Scientist: The target is a DUF3876 domain-containing protein from Bacteroidales, possibly just one domain of it: ENRRDLLCGNWESVEGKPDVLIYKEGEAYKVTVFKRSGIRRKLKPETYLLQEENGNLFMNTGFRIDVSYNEATDILTFSPNGDYVRVNPKPDHPIGEQ

The starting binder is a nanobody, numbered sequentially rather than by an antibody scheme: QVQLQESGGGLVQAGGSLRLSCAASGRTDSIEMMGWFRQAPGTEREFVAAIDWDDGTTYYADSVKGRFTISIDKAKNTVYLQMNSLKPEDTAVYYCAAIGPYGGSGSKWYWGQGTQVTVSS

Predicted starting complex, target first:
């Protein structure tokens, strides 16, 4: 079982930070941060590689952001951005149909 | 609230083309971006393409760049995904998504129910 598979999903910050999408592409795991910038607060997605080094998960946005996941609570944490909860998995789990 | 309805999925031979459509209804004035994701059996959902609703800027996953084209028709509140040079690896349920503002820097995500695309070898 690959630990990073558990992190895949759409995540909402409990502190009002940008939403995060984690997904697998090929053999890589990527994190897309839905940032807002500019005078109009325009949505500007930025995508980073989710990396692992010595059992530690992180991404590099210009500086290192550590990533951890609490399986018991289903809470994702980005240091220093804080905690994220998984957004409703309804599109990923249609009842019996697709 | 925003409701999304996908159409255009089906069975196609490798090398072929399909065009997916996703019509948005409801509170469509809140939409900032629309896009497509896909999920194949035994895999996680993956990003395919997105388009900025206002200025038309497009974003593509590396795996589809050059083969897929996303576009919009704002008069119909519809996003399209033109899929060319299809490969068996493109087989998946394709989900339409719309993104709008939600408290602070967060976003509200709206999802369709998905449309199956099957590419036979």
């Amino acid at each position: 079982e690959n630990r990073r598979d558990l992190l895949c999903g759409n995540w909402e910050s409990v502190e009002g930070k940008p939403d995060v999408l984690i997904y697998k592409e090929g053999e890589a795991y990527k994190v897309t941060v839905f940032k807002r910038s500019g005078i109009r607060r325009k949505l500007k997605p930025e995508t980073y590689l989710l990396q692992e080094e010595n059992g530690n998960l992180f991404m590099n946005t210009g500086f290192r952001i550590d990533v951890s996941y609490n399986e018991a609570t289903d809470i994702l944490t980005f240091s220093p951005n804080g905690d994220y909860v998984r957004v409703n998995p309804k599109p990923d789990h249609p009842i019996g149909e697709q | 609230q925003v409701q999304l309805q996908e159409s255009g999925g089906g069975l196609v031979q490798a090398g072929g083309s399909l065009r997916l459509s996703c019509a948005a209804s409801g509170r469509t004035d809140s939409i900032e971006m629309m896009g497509w994701f896909r999920q194949a059996p035994g895999t996680e959902r993956e990003f395919v393409a997105a388009i900025d609703w206002d200025d038309g800027t497009t974003y593509y996953a590396d795996s589809v760049k050059g083969r897929f084209t996303i576009s919009i028709d704002k008069a119909k509140n519809t996003v399209y995904l033109q899929m060319n040079s299809l490969k068996p690896e493109d087989t998946a349920v394709y989900y339409c998504a719309a993104i709008g503002p939600y408290g602070g820097s967060g976003s509200k995500w709206y999802w369709g129910q998905g449309t199956q695309v099957t590419v036979s070898s």

Where does it sit?

Colleague: Across a face of strands and neighboring loops. The target offers nonpolar surface at L21, Y23, F34, L43 and P45, basic residues including R36 and K42, and acidic ones including D19. All structures and binding outcomes here are computed, not measured. Each mutant is compared with the reference, the best design so far.

Scientist: The binder's M33, in CDR1, rests on the target's L43 and P45, and its I99, in CDR3, on F34 and L43. Any binding benefit from M33S/I99L?

Colleague: None. It's a predicted liability, with no reliable pose. Serine removes nonpolar bulk and leucine moves a branch point, so either could loosen the fit around L43.

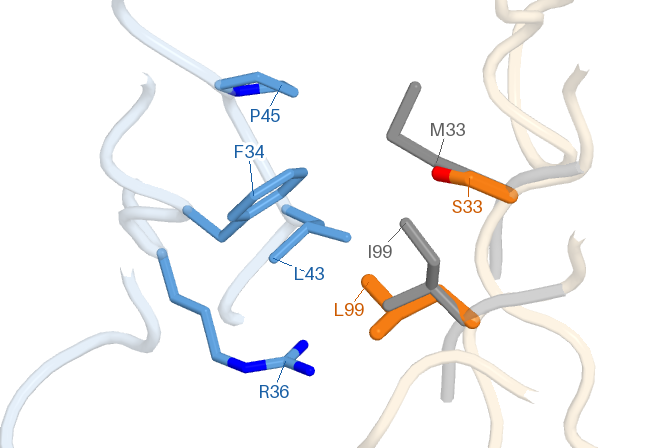
M33S/I99L laid onto the reference pose near F34, R36, L43 and P45, with old side chains gray, new ones orange and target residues blue. Here and below, any dashes link polar atoms that lie close in one sampled model; the text follows the consensus of the predictions, so the two can differ.

Scientist: CDR2's D54 forms salt bridges with the target's R40 and K42. Changing it along with I99, is D54E/I99E a weaker or stronger partner?

Colleague: Weaker, the prediction suggests, and its placement is uncertain. Position 54 keeps its charge, so I suspect the cost of putting a carboxylate against the target's hydrophobic F34 and L43, though neither substitution is isolated.

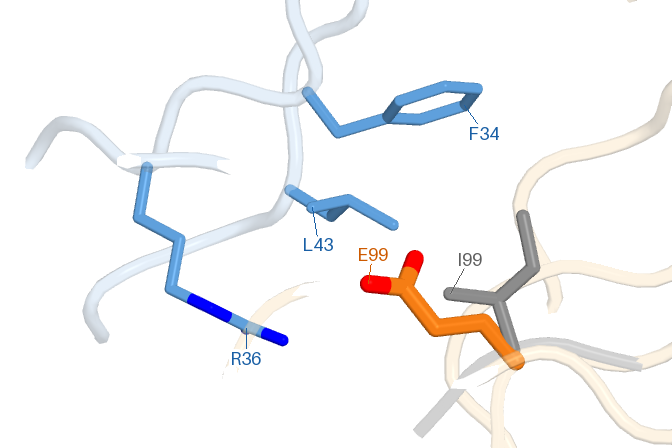
I99E laid onto the reference pose by the target's F34, R36 and L43.

Scientist: CDR3's P101 only grazes the target's R36. Is D54E/P101F something I'd regret ordering?

Colleague: Not really; predicted binding is about unchanged, so the reference stays. E54 keeps both salt bridges, and F101 lies against R36. That tolerance adds to the suspicion that I99E hurt the previous mutant.

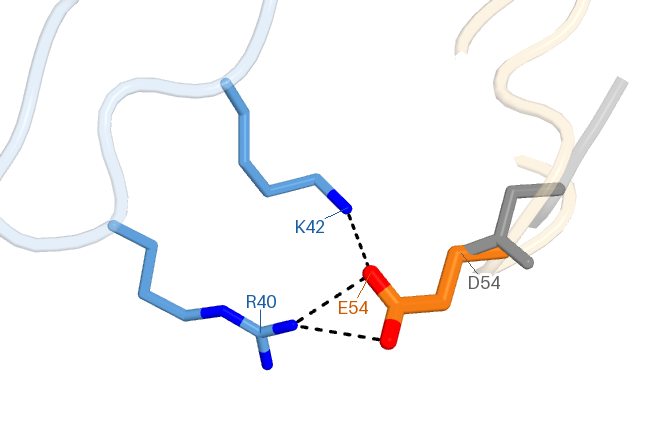
D54E beside the target's R40 and K42.

Scientist: What's the net effect of P101E alone, at that same spot by R36?

Colleague: A net loss in predicted binding, without a dependable pose. An acid near arginine sounds attractive, and the contacts don't explain the loss. Losing proline's rigidity seems insufficient, since the phenylalanine mutant lacks it too.

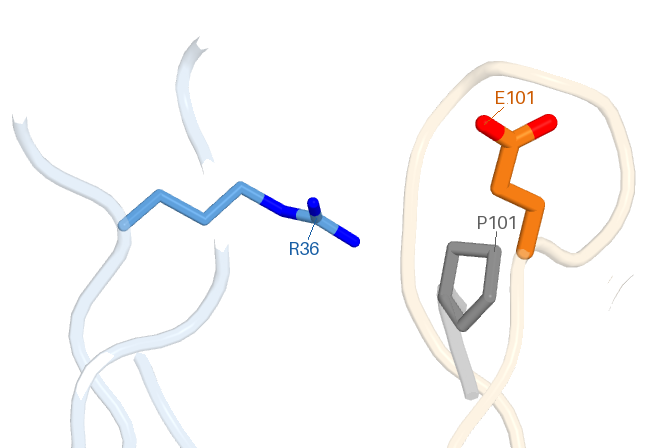
P101E near the target's R36.

Scientist: CDR1's E32 makes a salt bridge with the target's R36. Any benefit from E32L?

Colleague: None; modelled binding worsens and the pose becomes doubtful. Leucine offers arginine no countercharge, so this single substitution suggests the salt bridge helps anchor the binder.

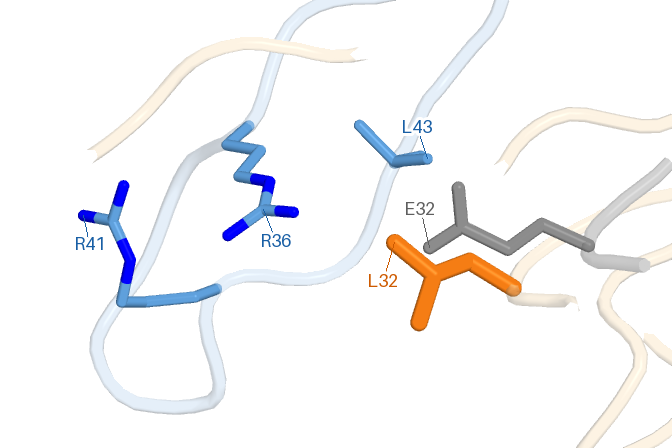
E32L with the target's R36, R41 and L43.

Scientist: CDR3's S105 shares a backbone-to-backbone hydrogen bond with the target's G16 and leans on K17 and P18. Is S105I weaker or stronger?

Colleague: Apparently neither, by prediction, and it isn't adopted. Isoleucine gives up those contacts but lies against G16 and makes a backbone hydrogen bond with R36. The exchange seems roughly even.

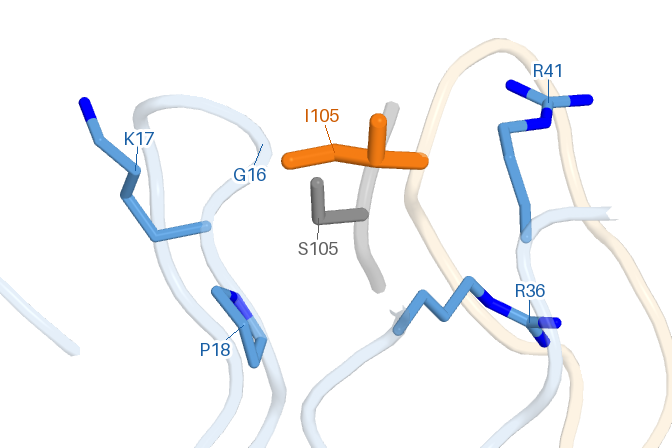
S105I among the target's G16, K17, P18, R36 and R41.

Scientist: CDR2's D55 forms a salt bridge with the target's K42. Would I regret ordering D55S?

Colleague: Probably; computed binding gets worse, and no convincing pose emerges. Serine is polar but neutral, so the likely cost is losing negative charge beside a basic stretch of the target.

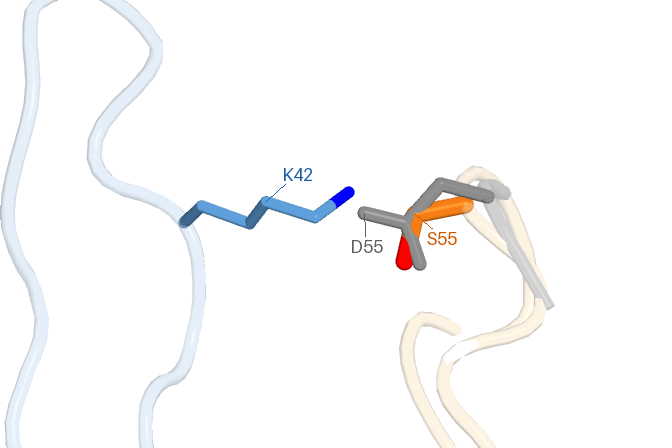
D55S laid onto the reference pose next to the target's K42.

Scientist: In CDR3, G106 brushes the target's G16, K17, D19 and R36, while S107 hydrogen-bonds to R36. What's the net effect of G106A/S107H?

Colleague: A predicted net loss, with no trustworthy placement. Both substitutions add bulk where the loop runs close to the target. Crowding is plausible, but I can't assign it to either one.

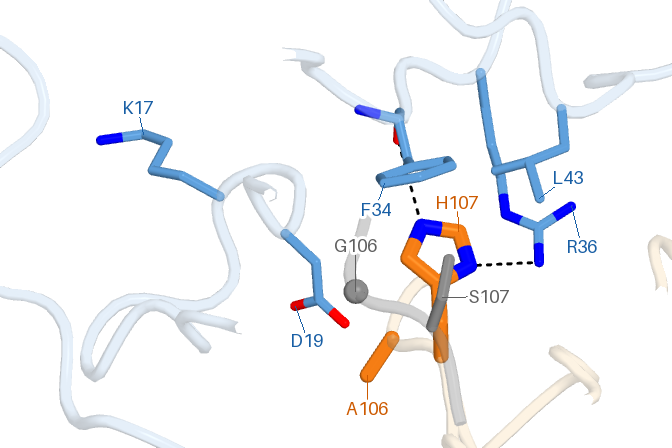
G106A/S107H near the target's K17, D19, F34, R36 and L43.

Scientist: I99 sits on the target's F34 and L43, whereas CDR3's Y102 has no consistent contact. Any benefit from I99F/Y102P?

Colleague: None. It's another computed liability with an unsettled pose. Phenylalanine may be too large, or proline may distort the loop. Every mutant replacing I99 has lost ground, though always alongside a second substitution.

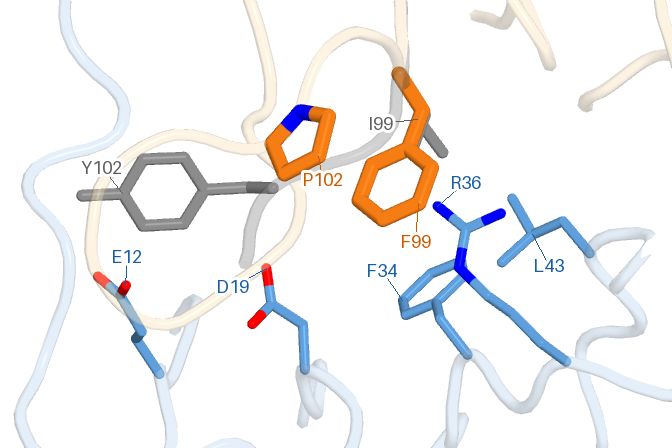
I99F/Y102P with the target's E12, D19, F34, R36 and L43.

Scientist: Back to D55, which pairs with the target's K42. Is D55E a weaker or stronger partner?

Colleague: Much stronger, the prediction says, and it becomes the reference. Oddly, E55 makes only glancing contact with K42, while the binder's Y59 gains packing against K44. Those contacts don't fully explain so large a gain. Considering D55S too, negative charge here may matter more than that particular salt bridge, and the longer side chain may let CDR2 settle better.

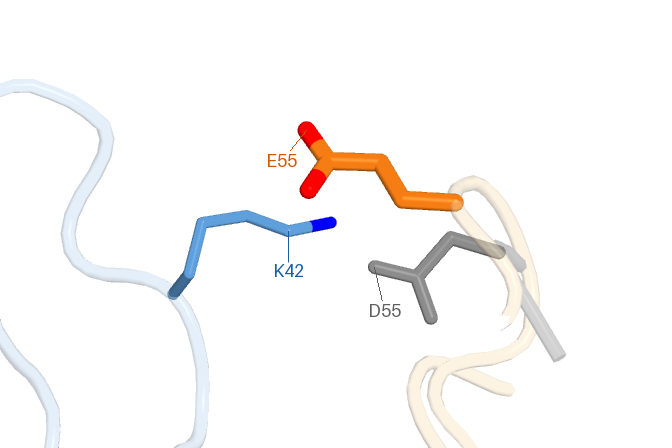
D55E beside the target's K42.

Scientist: In this reference, CDR3's G100 has a backbone hydrogen bond with the target's R36. S107 bonds to R36 too, and has a backbone hydrogen bond with D19. Would I regret adding G100F/S107R?

Colleague: Probably; predicted binding declines. The binder shifts, leaving F100 just skimming R36. R107 forms a salt bridge with the target's D92, and the binder's K108 with D19, but S105 loses its hold on G16, K17 and P18. The new charge pairs apparently don't repay the disruption.

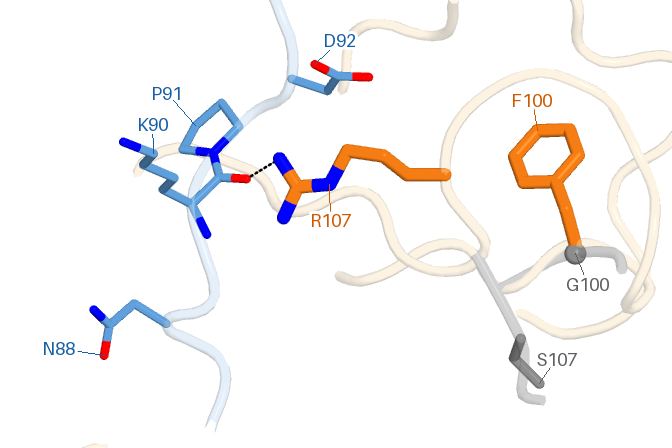
G100F/S107R, with the old binder laid onto the new pose, near the target's N88, K90, P91 and D92.

Scientist: CDR2's Y59 now lies against the target's K44 and P45. What's the net effect of Y59K?

Colleague: A large predicted loss, leaving no credible pose. An aromatic ring suits proline and the hydrocarbon stem of lysine. The substitution removes that flat surface and brings positive charge near K44, and both probably hurt.

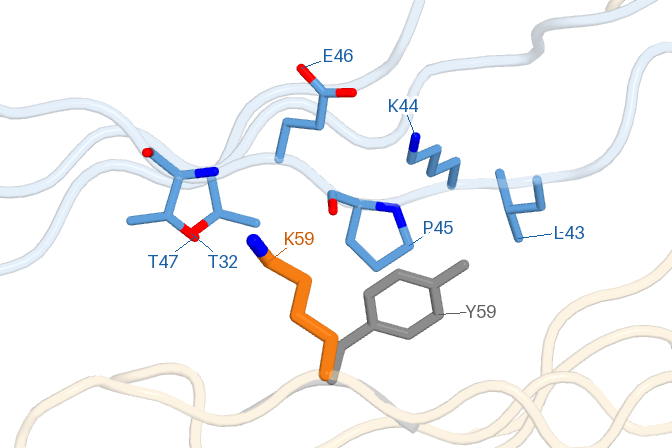
Y59K laid onto the reference pose by the target's T32, L43, K44, P45, E46 and T47.

Scientist: Here D54 pairs with the target's K42, and G106 has a backbone hydrogen bond with R36. Any benefit from D54Q/G106Y?

Colleague: None; it's a severe liability in the model. The pose moves, Q54 finds no stable partner, and Y106 rests on G16 instead. S105 again loses G16, K17 and P18. Lost charge and a crowded loop could each contribute.

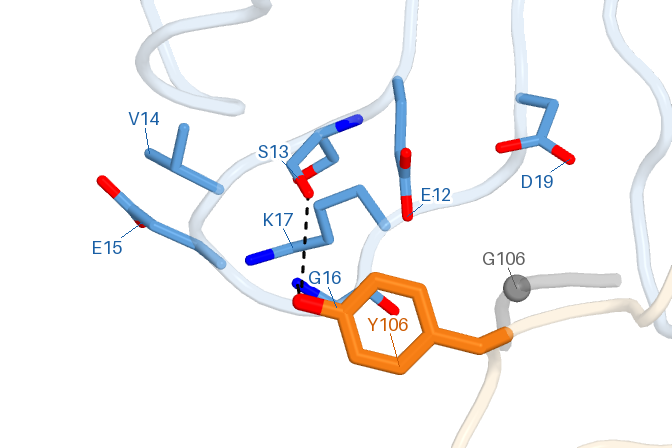
G106Y near the target's E12, S13, V14, E15, G16, K17 and D19.

Scientist: Take Y59, on K44 and P45, together with G106, bonded to R36. Is Y59W/G106D weaker or stronger?

Colleague: Far weaker, it appears from the prediction, with no clear pose. Tryptophan stays aromatic but may be oversized, while aspartate may not fit where glycine does. The pairing leaves the cause open.

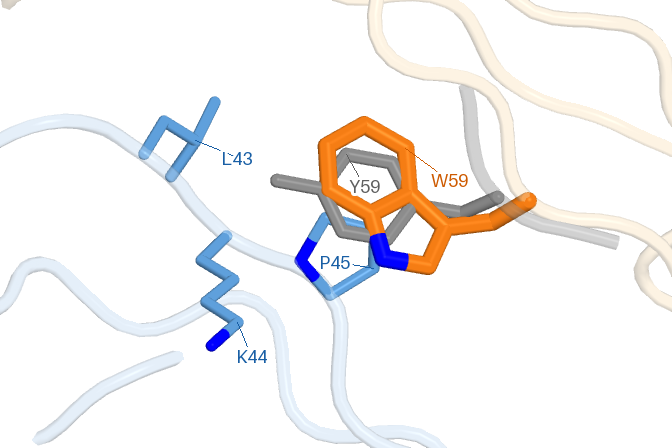
Y59W by the target's L43, K44 and P45.

Scientist: Y102 still lacks a steady partner. S105 holds the target's G16, K17 and P18, and in this reference also hydrogen-bonds to R41. Would I regret ordering Y102R/S105D?

Colleague: No, it greatly improves predicted binding and becomes the reference, retaining D55E. R102 lies against the target's E12 and forms salt bridges with E12 and D19. D105 keeps the contacts with G16, K17 and P18, makes a salt bridge with R41, and adds a backbone hydrogen bond with R36. Each new charge meets its opposite without dislodging the loop, which probably explains the gain, though their shares can't be separated.

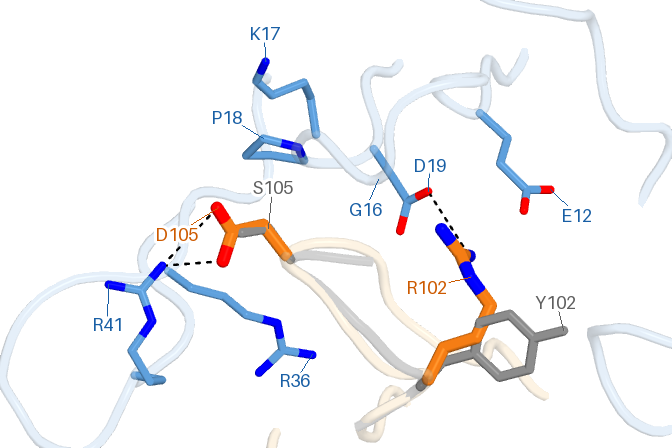
Y102R/S105D among the target's E12, G16, K17, P18, D19, R36 and R41.

Scientist: S107 still bonds with the target's D19 and R36. What's the net effect of S107W on this reference?

Colleague: A large net loss in computed binding. Tryptophan packs against R36 and L43, and the binder's M33 reaches F34, but the pose shifts. Serine's hydrogen bonds disappear, as do those from the binder's G100 to R36 and S63 to E25. This single substitution suggests position 107 needs something small and polar, consistent with the histidine and arginine mutants.

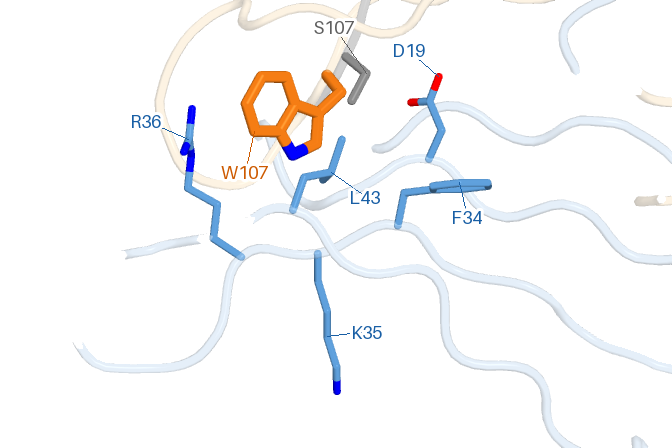
S107W with the target's D19, F34, K35, R36 and L43.

Scientist: Which design comes out best overall?

Colleague: D55E/Y102R/S105D, predicted to bind far better than the starting nanobody, with a confidently modelled interface: QVQLQESGGGLVQAGGSLRLSCAASGRTDSIEMMGWFRQAPGTEREFVAAIDWDEGTTYYADSVKGRFTISIDKAKNTVYLQMNSLKPEDTAVYYCAAIGPRGGDGSKWYWGQGTQVTVSS

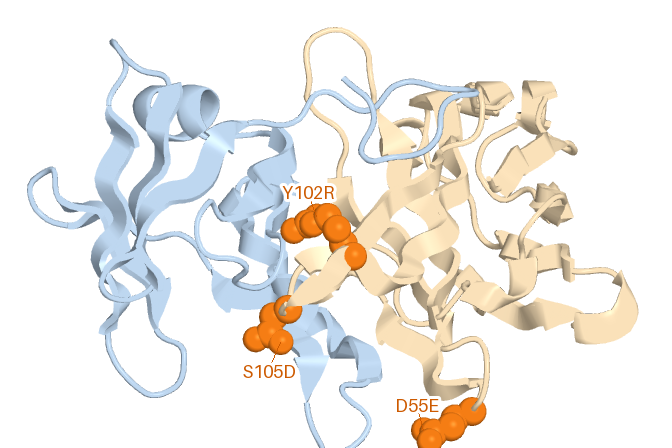
The whole final complex, with the target pale blue, the binder pale orange and side chains that differ from the start as orange spheres.

Scientist: So what does this target want from a binder?

Colleague: The predictions favor matched charges around a snug nonpolar center. On the binder, that means E32 facing the target's R36, acids at 52 and 54 facing K42, and glutamate nearby at 55. R102 and D105, favored as a pair, address the acidic E12 and D19 and the basic R41.

For packing, they favor keeping M33 and I99 over the target's L43, P45 and F34, and tyrosine at 59 against K44 and P45. The binder's W109 and framework F37 and F47 also cover F34, L21 and Y23, though no mutant tests them.

In CDR3, they favor serine at 107 and, less certainly, glycines at 100 and 106, all hydrogen-bonded with R36. They argue against bulk at those positions, removing the charge at 32 or 55, lysine at 59, and glutamate at 101 or, probably, 99. Extra contacts appear to help only when the existing ones largely survive.